The target was the mitochondrial ATP synthase subunit delta from fungi.

Target sequence: MNSLRIARAALRVRPAVARMAVQRRTYADAVPDKINLSLSLPHQSIYKSQDVVQVNIPAESGDMGVLANHVPSIEQLKPGVLEIIEESGSKQYFLSGGFAVVQPNSHLSINAVEGYPLEDFSVDAVKSQLAEAQKVASGSGSEREIAEAKIEIEVLESLQAVLK

Starting minibinder sequence: SAFLERFRQYRRFLDLLSPEEASRYRDPHRLNIAIIDLIIEFAENGPDEDELEEFKEEIEREFGDIDLSAYFEFLELMFLFDDDDDDQ

Predicted complex (target, then binder):
């Protein structure tokens, strides 16, 4: 079954892109100063090919800043903060995971599993669930229950730290 | 795989929102789950174009006109990672 790959491969190989690359001079002369962001959640596209200054992604390898002319890469995303820096300010989302693809033409595509603006999170809900996870982690439950609670504590502490 | 299991485990963020915000996202959350479940099924069992078309019709019927093109890219990325793991 190759239909999706064939369609995507055709989108990536274009004669016009090759001609545009020839028109672009060396790095010193005419390099884009913005990165083109496409950010999608399953229920909506938040950014559709929009130029931004920088995107800070929560990559598995560690937090990573993506600017124009970033080296091509494909990154798996951890639960963490996605920060989008625009000329007018910044926006922050907390993502549950996904992928980020940095393409050679200063395009960045991010597909997340779940993600919400930081302002939509409840500080009280996070504090309450953190307290419950801490009780489980220090309790007498099974080793599995304690291990799961410790992982949850790590995520919740990361989220709590950024909600201020 | 472990990567796919992470997507199953991280479906709990809705519980961390305020009740009013959680109410707003309840239908989008159902859509998220349906899409991710299809992606996981295709990663494990291989893509099926007839099943994909039926899924698109069901989503359009229940949720209206939703742009799924970004999630077809997601599916392709999952195959890319799986191919690298299984490549001989």
């Amino acid at each position: 079954m190759n239909s999706l790959r064939i369609a995507r491969a055709a989108l990536r190989v274009r004669p016009a892109v090759a001609r545009m690359a020839v028109q672009r001079r060396t790095y010193a002369d005419a390099v884009p100063d913005k990165i083109n962001l496409s950010l999608s959640l399953p229920h909506q596209s938040i950014y559709k090919s929009q130029d931004v200054v920088q995107v800070n992604i929560p990559a598995e390898s560690g937090d990573m800043g993506v600017l124009a002319n970033h080296v091509p890469s494909i990154e798996q995303l951890k639960p963490g903060v996605l920060e989008i820096i625009e000329e007018s300010g910044s926006k922050q989302y907390f993502l549950s995971g996904g992928f980020a693809v940095v393409q050679p033409n200063s395009h960045l595509s991010i597909n997340a599993v779940e993600g919400y603006p930081l302002e939509d999170f409840s500080v009280d809900a996070v504090k309450s669930q953190l307290a419950e996870a801490q009780k489980v982690a220090s309790g007498s439950g099974s080793e599995r229950e304690i291990a799961e609670a410790k992982i949850e504590i790590e995520v919740l502490e990361s989220l709590q730290a950024v909600l201020k | 795989s472990a990567f796919l299991e992470r997507f199953r485990q991280y479906r709990r963020f809705l519980d961390l929102l305020s009740p009013e915000e959680a109410s707003r996202y309840r239908d989008p959350h159902r859509l998220n789950i349906a899409i991710i479940d299809l992606i996981i099924e295709f990663a494990e069992n291989g893509p099926d174009e007839d099943e994909l078309e039926e899924f698109k019709e069901e989503i359009e019927r229940e949720f209206g006109d939703i742009d799924l093109s970004a999630y077809f890219e997601f599916l392709e990325l999952m195959f890319l990672f799986d191919d690298d793991d299984d490549d001989q």

None of these binders was made or tested; all structures and binding effects are computed predictions.

## Trial 1: R24H + E76S

In a word, the prediction for R24H + E76S was "worse". In the starting design, which served as the first reference, binder Glu76 on helix 4 formed a salt bridge with target Arg8, while binder Arg24 only grazed target Asp120. The variant could not be placed reliably on the target. Losing the charge pair may have mattered, but neither substitution was tried alone.

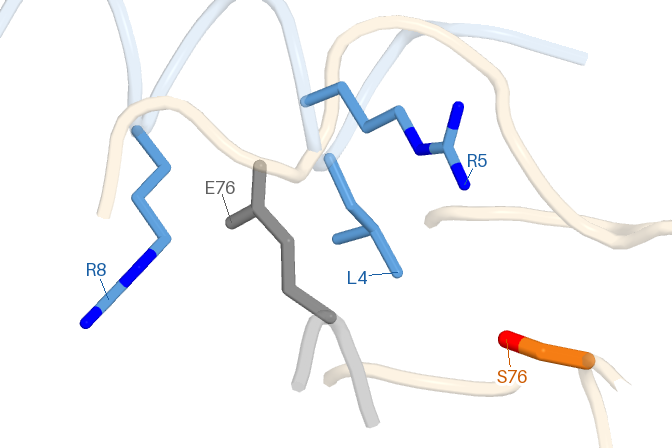
E76S near target Leu4, Arg5 and Arg8, with the variant laid onto the earlier pose, the old side chain gray, the new one orange and target residues blue. Only one of the repeated predictions is pictured each time, with dashes for its possible hydrogen bonds; the text follows the consensus of the predictions, so the two can differ.

## Trial 2: D15S + F74V

According to the structural model, D15S + F74V left binding about the same. Binder Phe74 had rested against target Gly98, Phe99, Asn111 and Val113, whereas the smaller valine scarcely reached Asn111. Meanwhile, binder Ser15 gained hydrogen bonds to target Gln129. Gain and loss may have cancelled out, and the reference stayed unchanged.

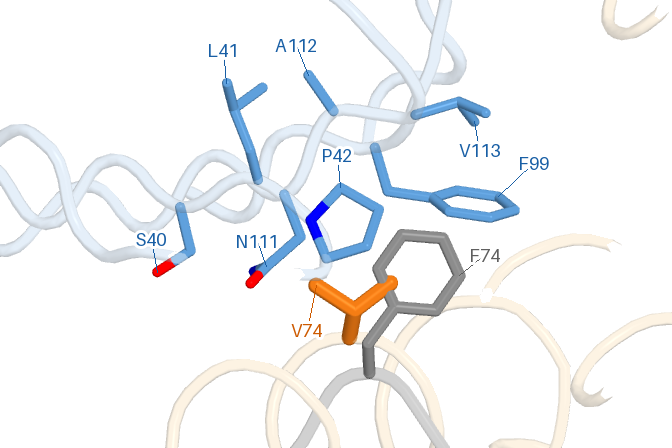
F74V beside target Phe99, Asn111 and Val113.

## Trial 3: F13L + G46Q

With F13L + G46Q applied, binding was expected to strengthen. In the binder's loop, Leu13 kept phenylalanine's contacts with target Phe94, Leu95, Ser96 and Tyr116, added Glu114 and Phe121, and made a backbone hydrogen bond to Glu114. The pose shifted, and binder Leu14 also bonded to that glutamate.

Leucine may have let the loop settle more closely than the rigid ring did. Binder Gln46 had no lasting target contact, though a contribution could not be excluded. This variant became the reference.

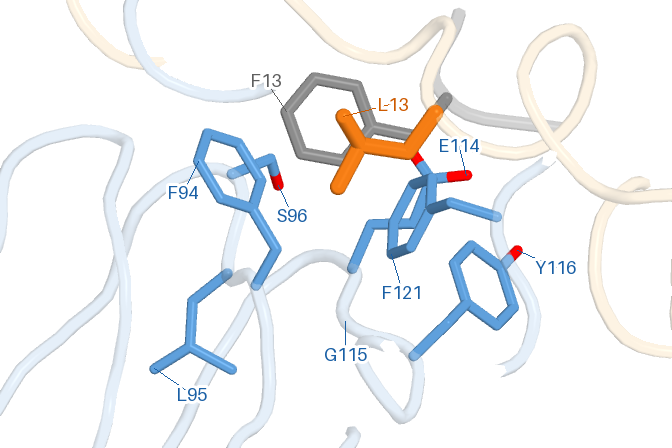
F13L among target Phe94, Leu95, Ser96, Glu114, Tyr116 and Phe121.

## Trial 4: L17T + E21R

The L17T + E21R variant was one to drop, with weaker predicted binding. Binder Arg21 turned a like-charge encounter with target Asp120 into a salt bridge, and binder Thr17 still touched target Tyr116, Asp120 and Phe121. These contacts did not explain the decline, although small, polar threonine may have covered the aromatic patch less well than leucine.

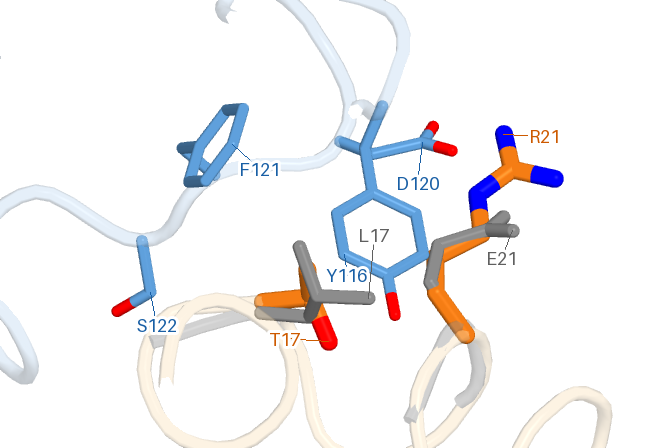
L17T + E21R beside target Tyr116, Asp120 and Phe121.

## Trial 5: E49L

What E49L did to predicted binding, relative to the reference, was improve it. Binder Glu49 on helix 3 had only brushed target Arg8 and Arg12, and leucine made no consistent contact, so the benefit was presumably indirect. As the pose shifted, binder Arg12 gained a backbone hydrogen bond to target Glu114, and binder Ile35 and Ile36 met target Pro42. E49L was carried forward.

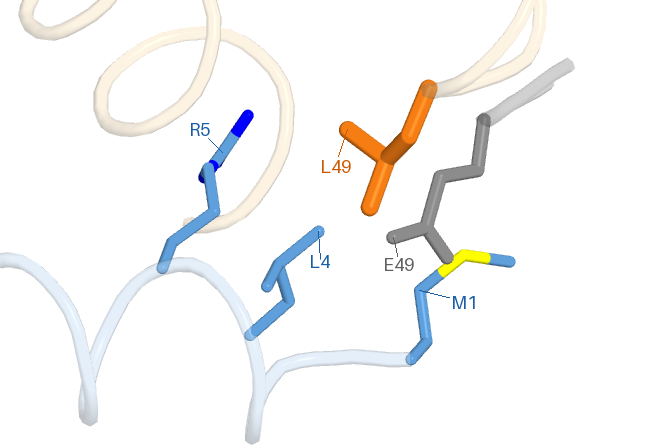
E49L near target Met1, Leu4 and Arg5, with the old binder laid onto the new pose.

## Trial 6: L31V + I35L + L68I

The one-word forecast for L31V + I35L + L68I was "weaker". Binder Val31 and Leu35 kept their respective contacts with target His43 and Pro42, but binder Ile68 barely reached the proline that leucine had leaned on, and the pose moved. All these side chains stayed hydrophobic, suggesting that shape and branching mattered around this target loop.

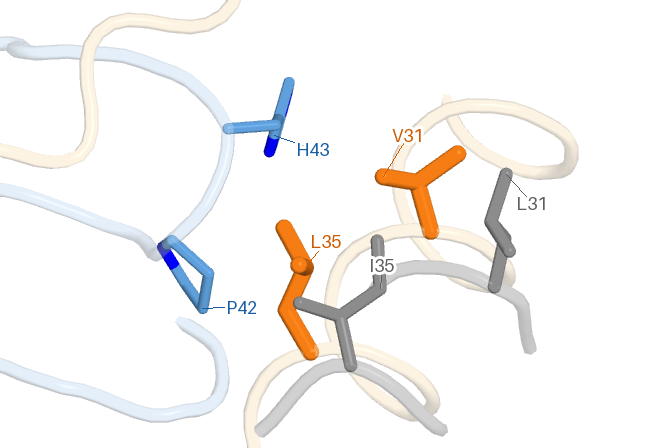
L31V + I35L beside target Pro42 and His43, with the old binder laid onto the new pose.

## Trial 7: L14E + F63Y + A70L

The model indicated that L14E + F63Y + A70L sharply decreased binding. Binder Ala70 had nestled against target Phe99 and Asn111, with a backbone hydrogen bond to the latter. Leucine lost these contacts and met target Pro42 in a shifted pose, perhaps for lack of room. Binder Glu14 also lost the backbone bond to target Glu114 and brought a like charge near it. Binder position 63 made no steady contact before or after.

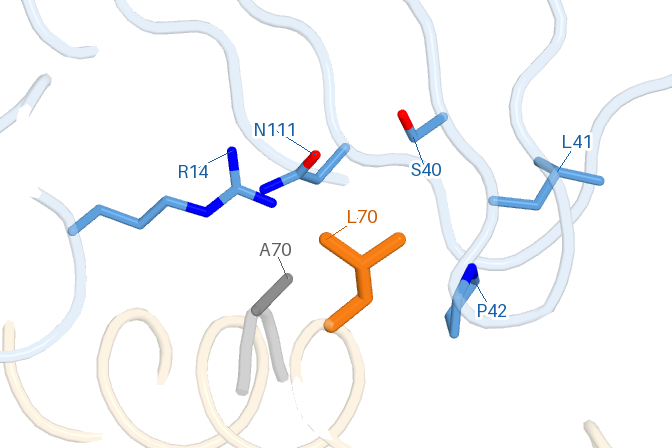
A70L near target Pro42 and Asn111, with the old binder laid onto the new pose.

## Trial 8: L16V + N32T

Once L16V + N32T was introduced, the hold on the target was predicted to weaken. Binder Val16 kept leucine's partners and added target Ala125. Binder Thr32 still hydrogen-bonded to target His43, but lost asparagine's additional bond to that residue's backbone. Threonine's shorter reach was a plausible cause, though the pose also shifted and other contacts changed.

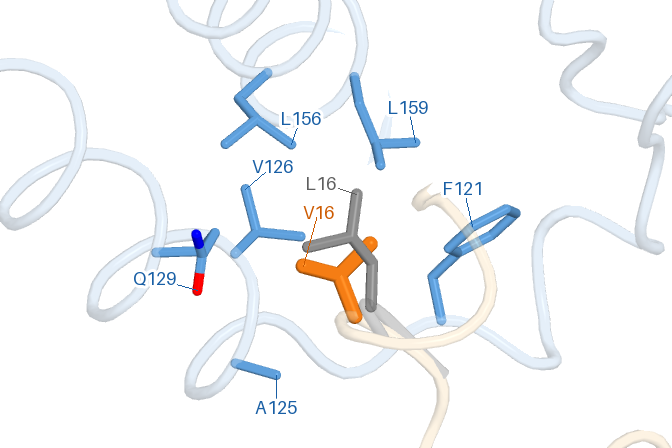
L16V among target Phe121, Ala125, Val126, Gln129 and Leu156.

## Trial 9: Y10R

The Y10R variant was a discard, computed to bind less well. Binder Tyr10 had lain against target Glu152 and Val155, hydrogen-bonding to Glu152 and making a backbone bond to target Ser96. Arginine found no stable partner despite the nearby acid, and binder Arg12 lost its salt bridge to that same glutamate. The site seemed to suit tyrosine's combination of a flat ring and a polar tip.

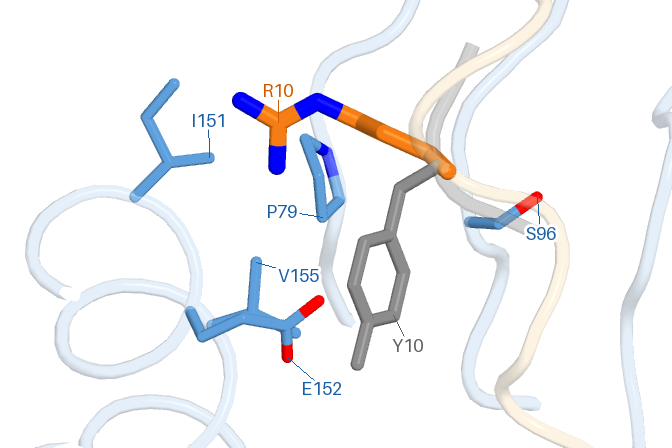
Y10R near target Ser96, Glu152 and Val155.

## Trial 10: Y10R + S18T

What Y10R + S18T did to modelled binding was reduce it greatly. Binder Arg10 again lost tyrosine's hydrogen bonds, merely skimming target Ser96 and Val113 in an altered pose. Binder Thr18 kept the backbone bond to target Asp120 and added contact with Ser122. Losing tyrosine probably contributed, but the contacts did not clearly explain the steeper fall.

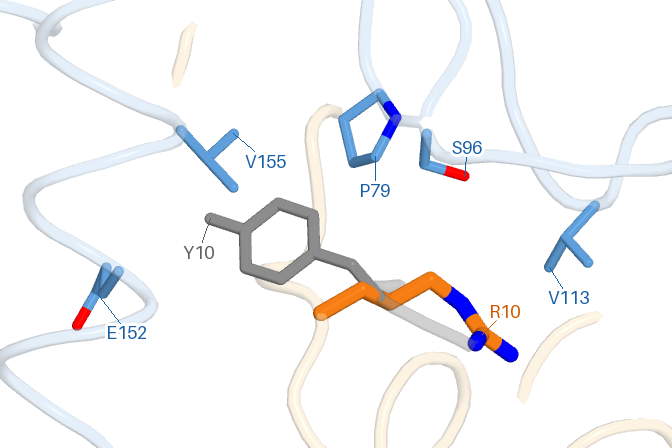
Y10R near target Ser96, Val113, Glu152 and Val155.

## Trial 11: L16W + H29S + A70V

Summed up briefly, L16W + H29S + A70V was predicted to be far worse. Binder Trp16 reached target Glu152, Val155 and Leu159 but lost Val126. Binder Ser29 exchanged packing against target Glu114 for a hydrogen bond to Tyr116. Binder Val70 still touched target Asn111, yet lost the backbone bond to it and the contact with Phe99. Extra bulk at position 70 was again a suspect, though not isolated.

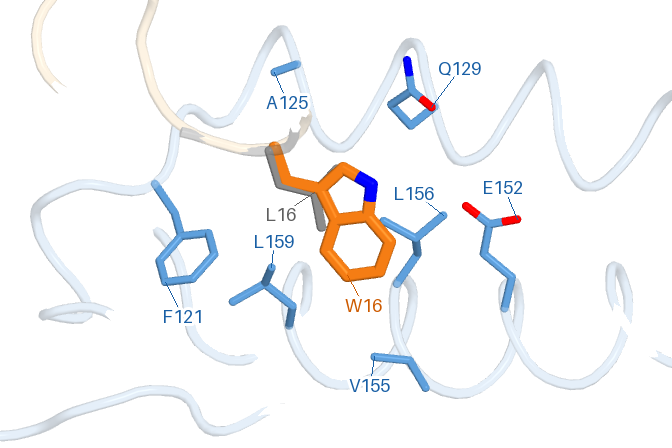
L16W among target Phe121, Gln129, Glu152, Val155, Leu156 and Leu159.

## Trial 12: L16V + S18T + I36M

In the structural model, L16V + S18T + I36M increased binding. Binder Val16 added target Ala125 and binder Thr18 added target Ser122, both preserving their backbone hydrogen bonds. On binder helix 2, the longer, flexible Met36 reached target Val113 instead of Pro42.

L16V and S18T had each appeared in a losing combination, so either methionine supplied the gain or their earlier companions had masked a benefit. All three entered the reference.

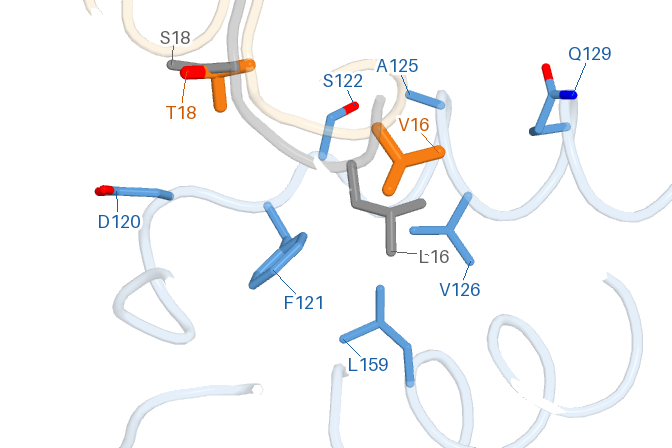
L16V + S18T near target Asp120, Phe121, Ser122 and Ala125, with the old binder laid onto the new pose.

## Trial 13: Y10R + E21L + A70N

When Y10R + E21L + A70N was applied, binding was expected to weaken severely. Binder Arg10 now formed a salt bridge with target Glu154, though it lost Glu152, and binder Leu21 removed the like charge beside target Asp120. However, the pose shifted, and binder Asn70 left alanine's site at target Phe99, Ala100 and Asn111 for Leu41, Pro42 and Ser45. Better charge pairing apparently could not cover the losses.

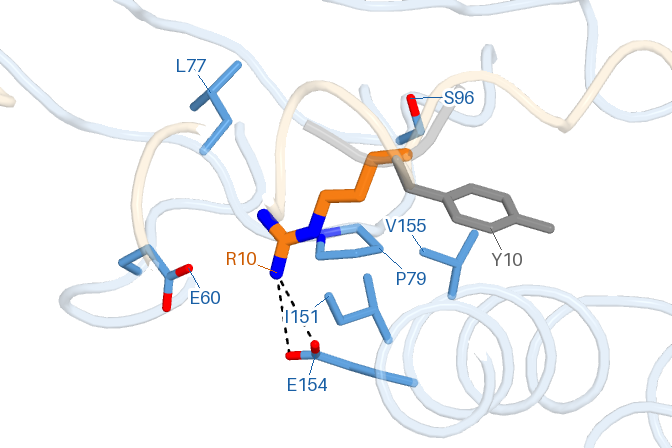
Y10R near target Pro79, Ser96, Glu154 and Val155.

## Trial 14: A70N

The A70N variant was one to reject, with far poorer predicted binding. Binder Asn70 lost alanine's packing and its backbone bond to target Asn111, making only glancing contacts as the binder moved. This trial isolated position 70 and agreed with the leucine and valine variants: a small side chain probably allowed helix 4 to sit close to the target's strands.

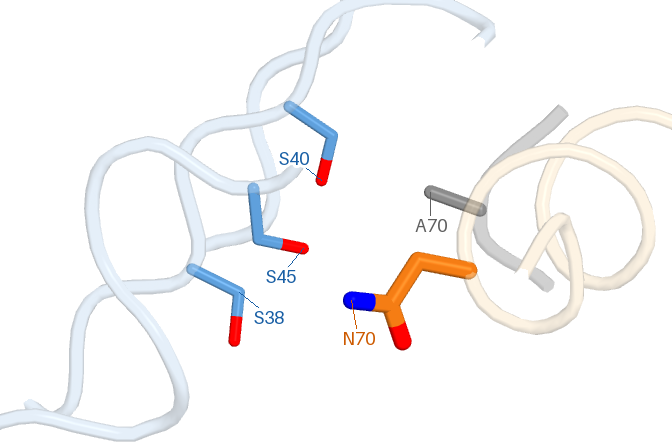
A70N near target Ser38, Ser40 and Ser45, with the old binder laid onto the new pose.

## Trial 15: L14P

The effect of L14P on computed binding, relative to the reference, was a large reduction. Binder Pro14 touched target Tyr116 but lost the backbone hydrogen bond to Glu114. Proline lacks an amide hydrogen and restricts backbone shape, either of which could have disrupted the loop. The L14E variant had lost the same bond.

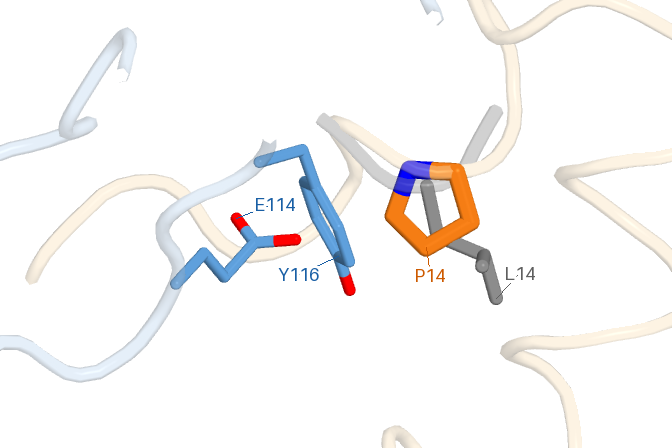
L14P beside target Glu114 and Tyr116.

## Trial 16: R6K + A34R + A70N

For R6K + A34R + A70N, the predicted verdict in a word was "worse". Binder Lys6 lost arginine's hydrogen bond and packing with target Gln76, while binder Arg34 had no regular partner. In a shifted pose, binder Asn70 again traded alanine's site for the region around target Pro42. The contacts left unclear why the penalty was milder than for A70N alone.

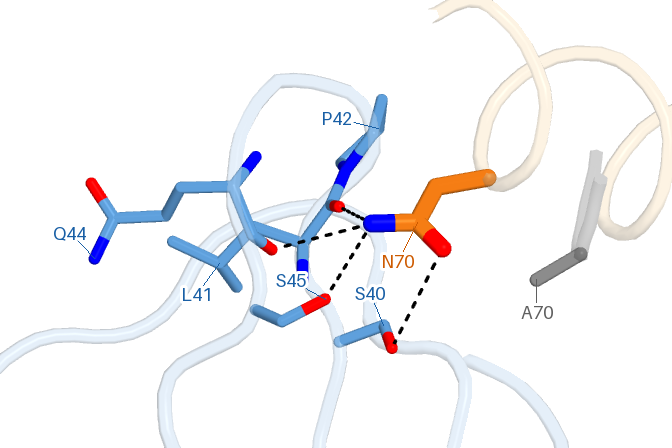
A70N near target Ser40, Leu41, Pro42 and Ser45, with the old binder laid onto the new pose.

## Trial 17: T18I + E54W + L77F

According to the model, T18I + E54W + L77F decreased binding. Binder Ile18 kept its backbone bond and added packing against target Asp120 and Phe121. Binder Phe77 touched target Ile74 as leucine had, and binder Trp54 made no persistent target contact. Nothing in these contacts accounted for the decline, and the reference stood.

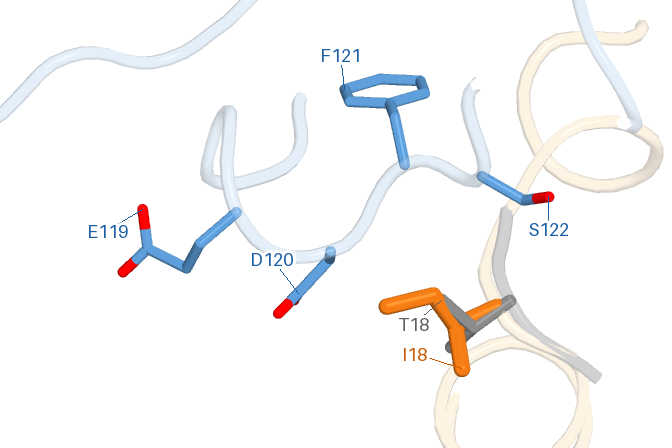
T18I beside target Asp120, Phe121 and Ser122.

## The final design

The best design came from trial 12 and carried F13L + L16V + S18T + I36M + G46Q + E49L. It was predicted to bind far better than the start, with a confidently modelled interface.

Final sequence: SAFLERFRQYRRLLDVLTPEEASRYRDPHRLNIAIMDLIIEFAENQPDLDELEEFKEEIEREFGDIDLSAYFEFLELMFLFDDDDDDQ

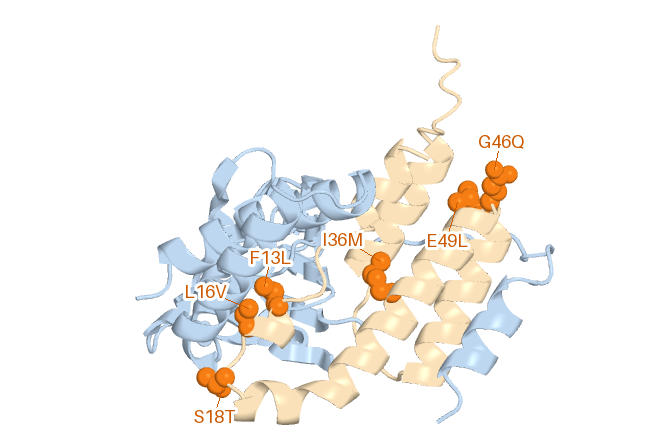
The final complex, with the target pale blue, the binder pale orange and side chains that differ from the start as orange spheres.

## What this target wants

The predictions favored a binder loop held by backbone hydrogen bonds, from positions 12 to 14 to target Glu114, and from 16 and 18 to target Ser122 and Asp120. Its preferred side chains were tyrosine at 10, leucines at 13, 14 and 17, a compact hydrophobic residue at 16 and a small polar one at 18.

Elsewhere, they favored alanine at binder position 70 against target Phe99 and Asn111, arginine at 6 beside target Gln76, and methionine at 36 against target Val113. Binder Leu31, Asn32, Ile35 and Leu68 suited the target's Pro42 and His43 loop. Many of these preferences rested on combined substitutions.

The clearest things to avoid, each predicted to hurt on its own, were arginine at 10, proline at 14 and asparagine at 70, where every variant with a residue larger than alanine fared worse. New salt bridges did not rescue variants that gave up this close fit.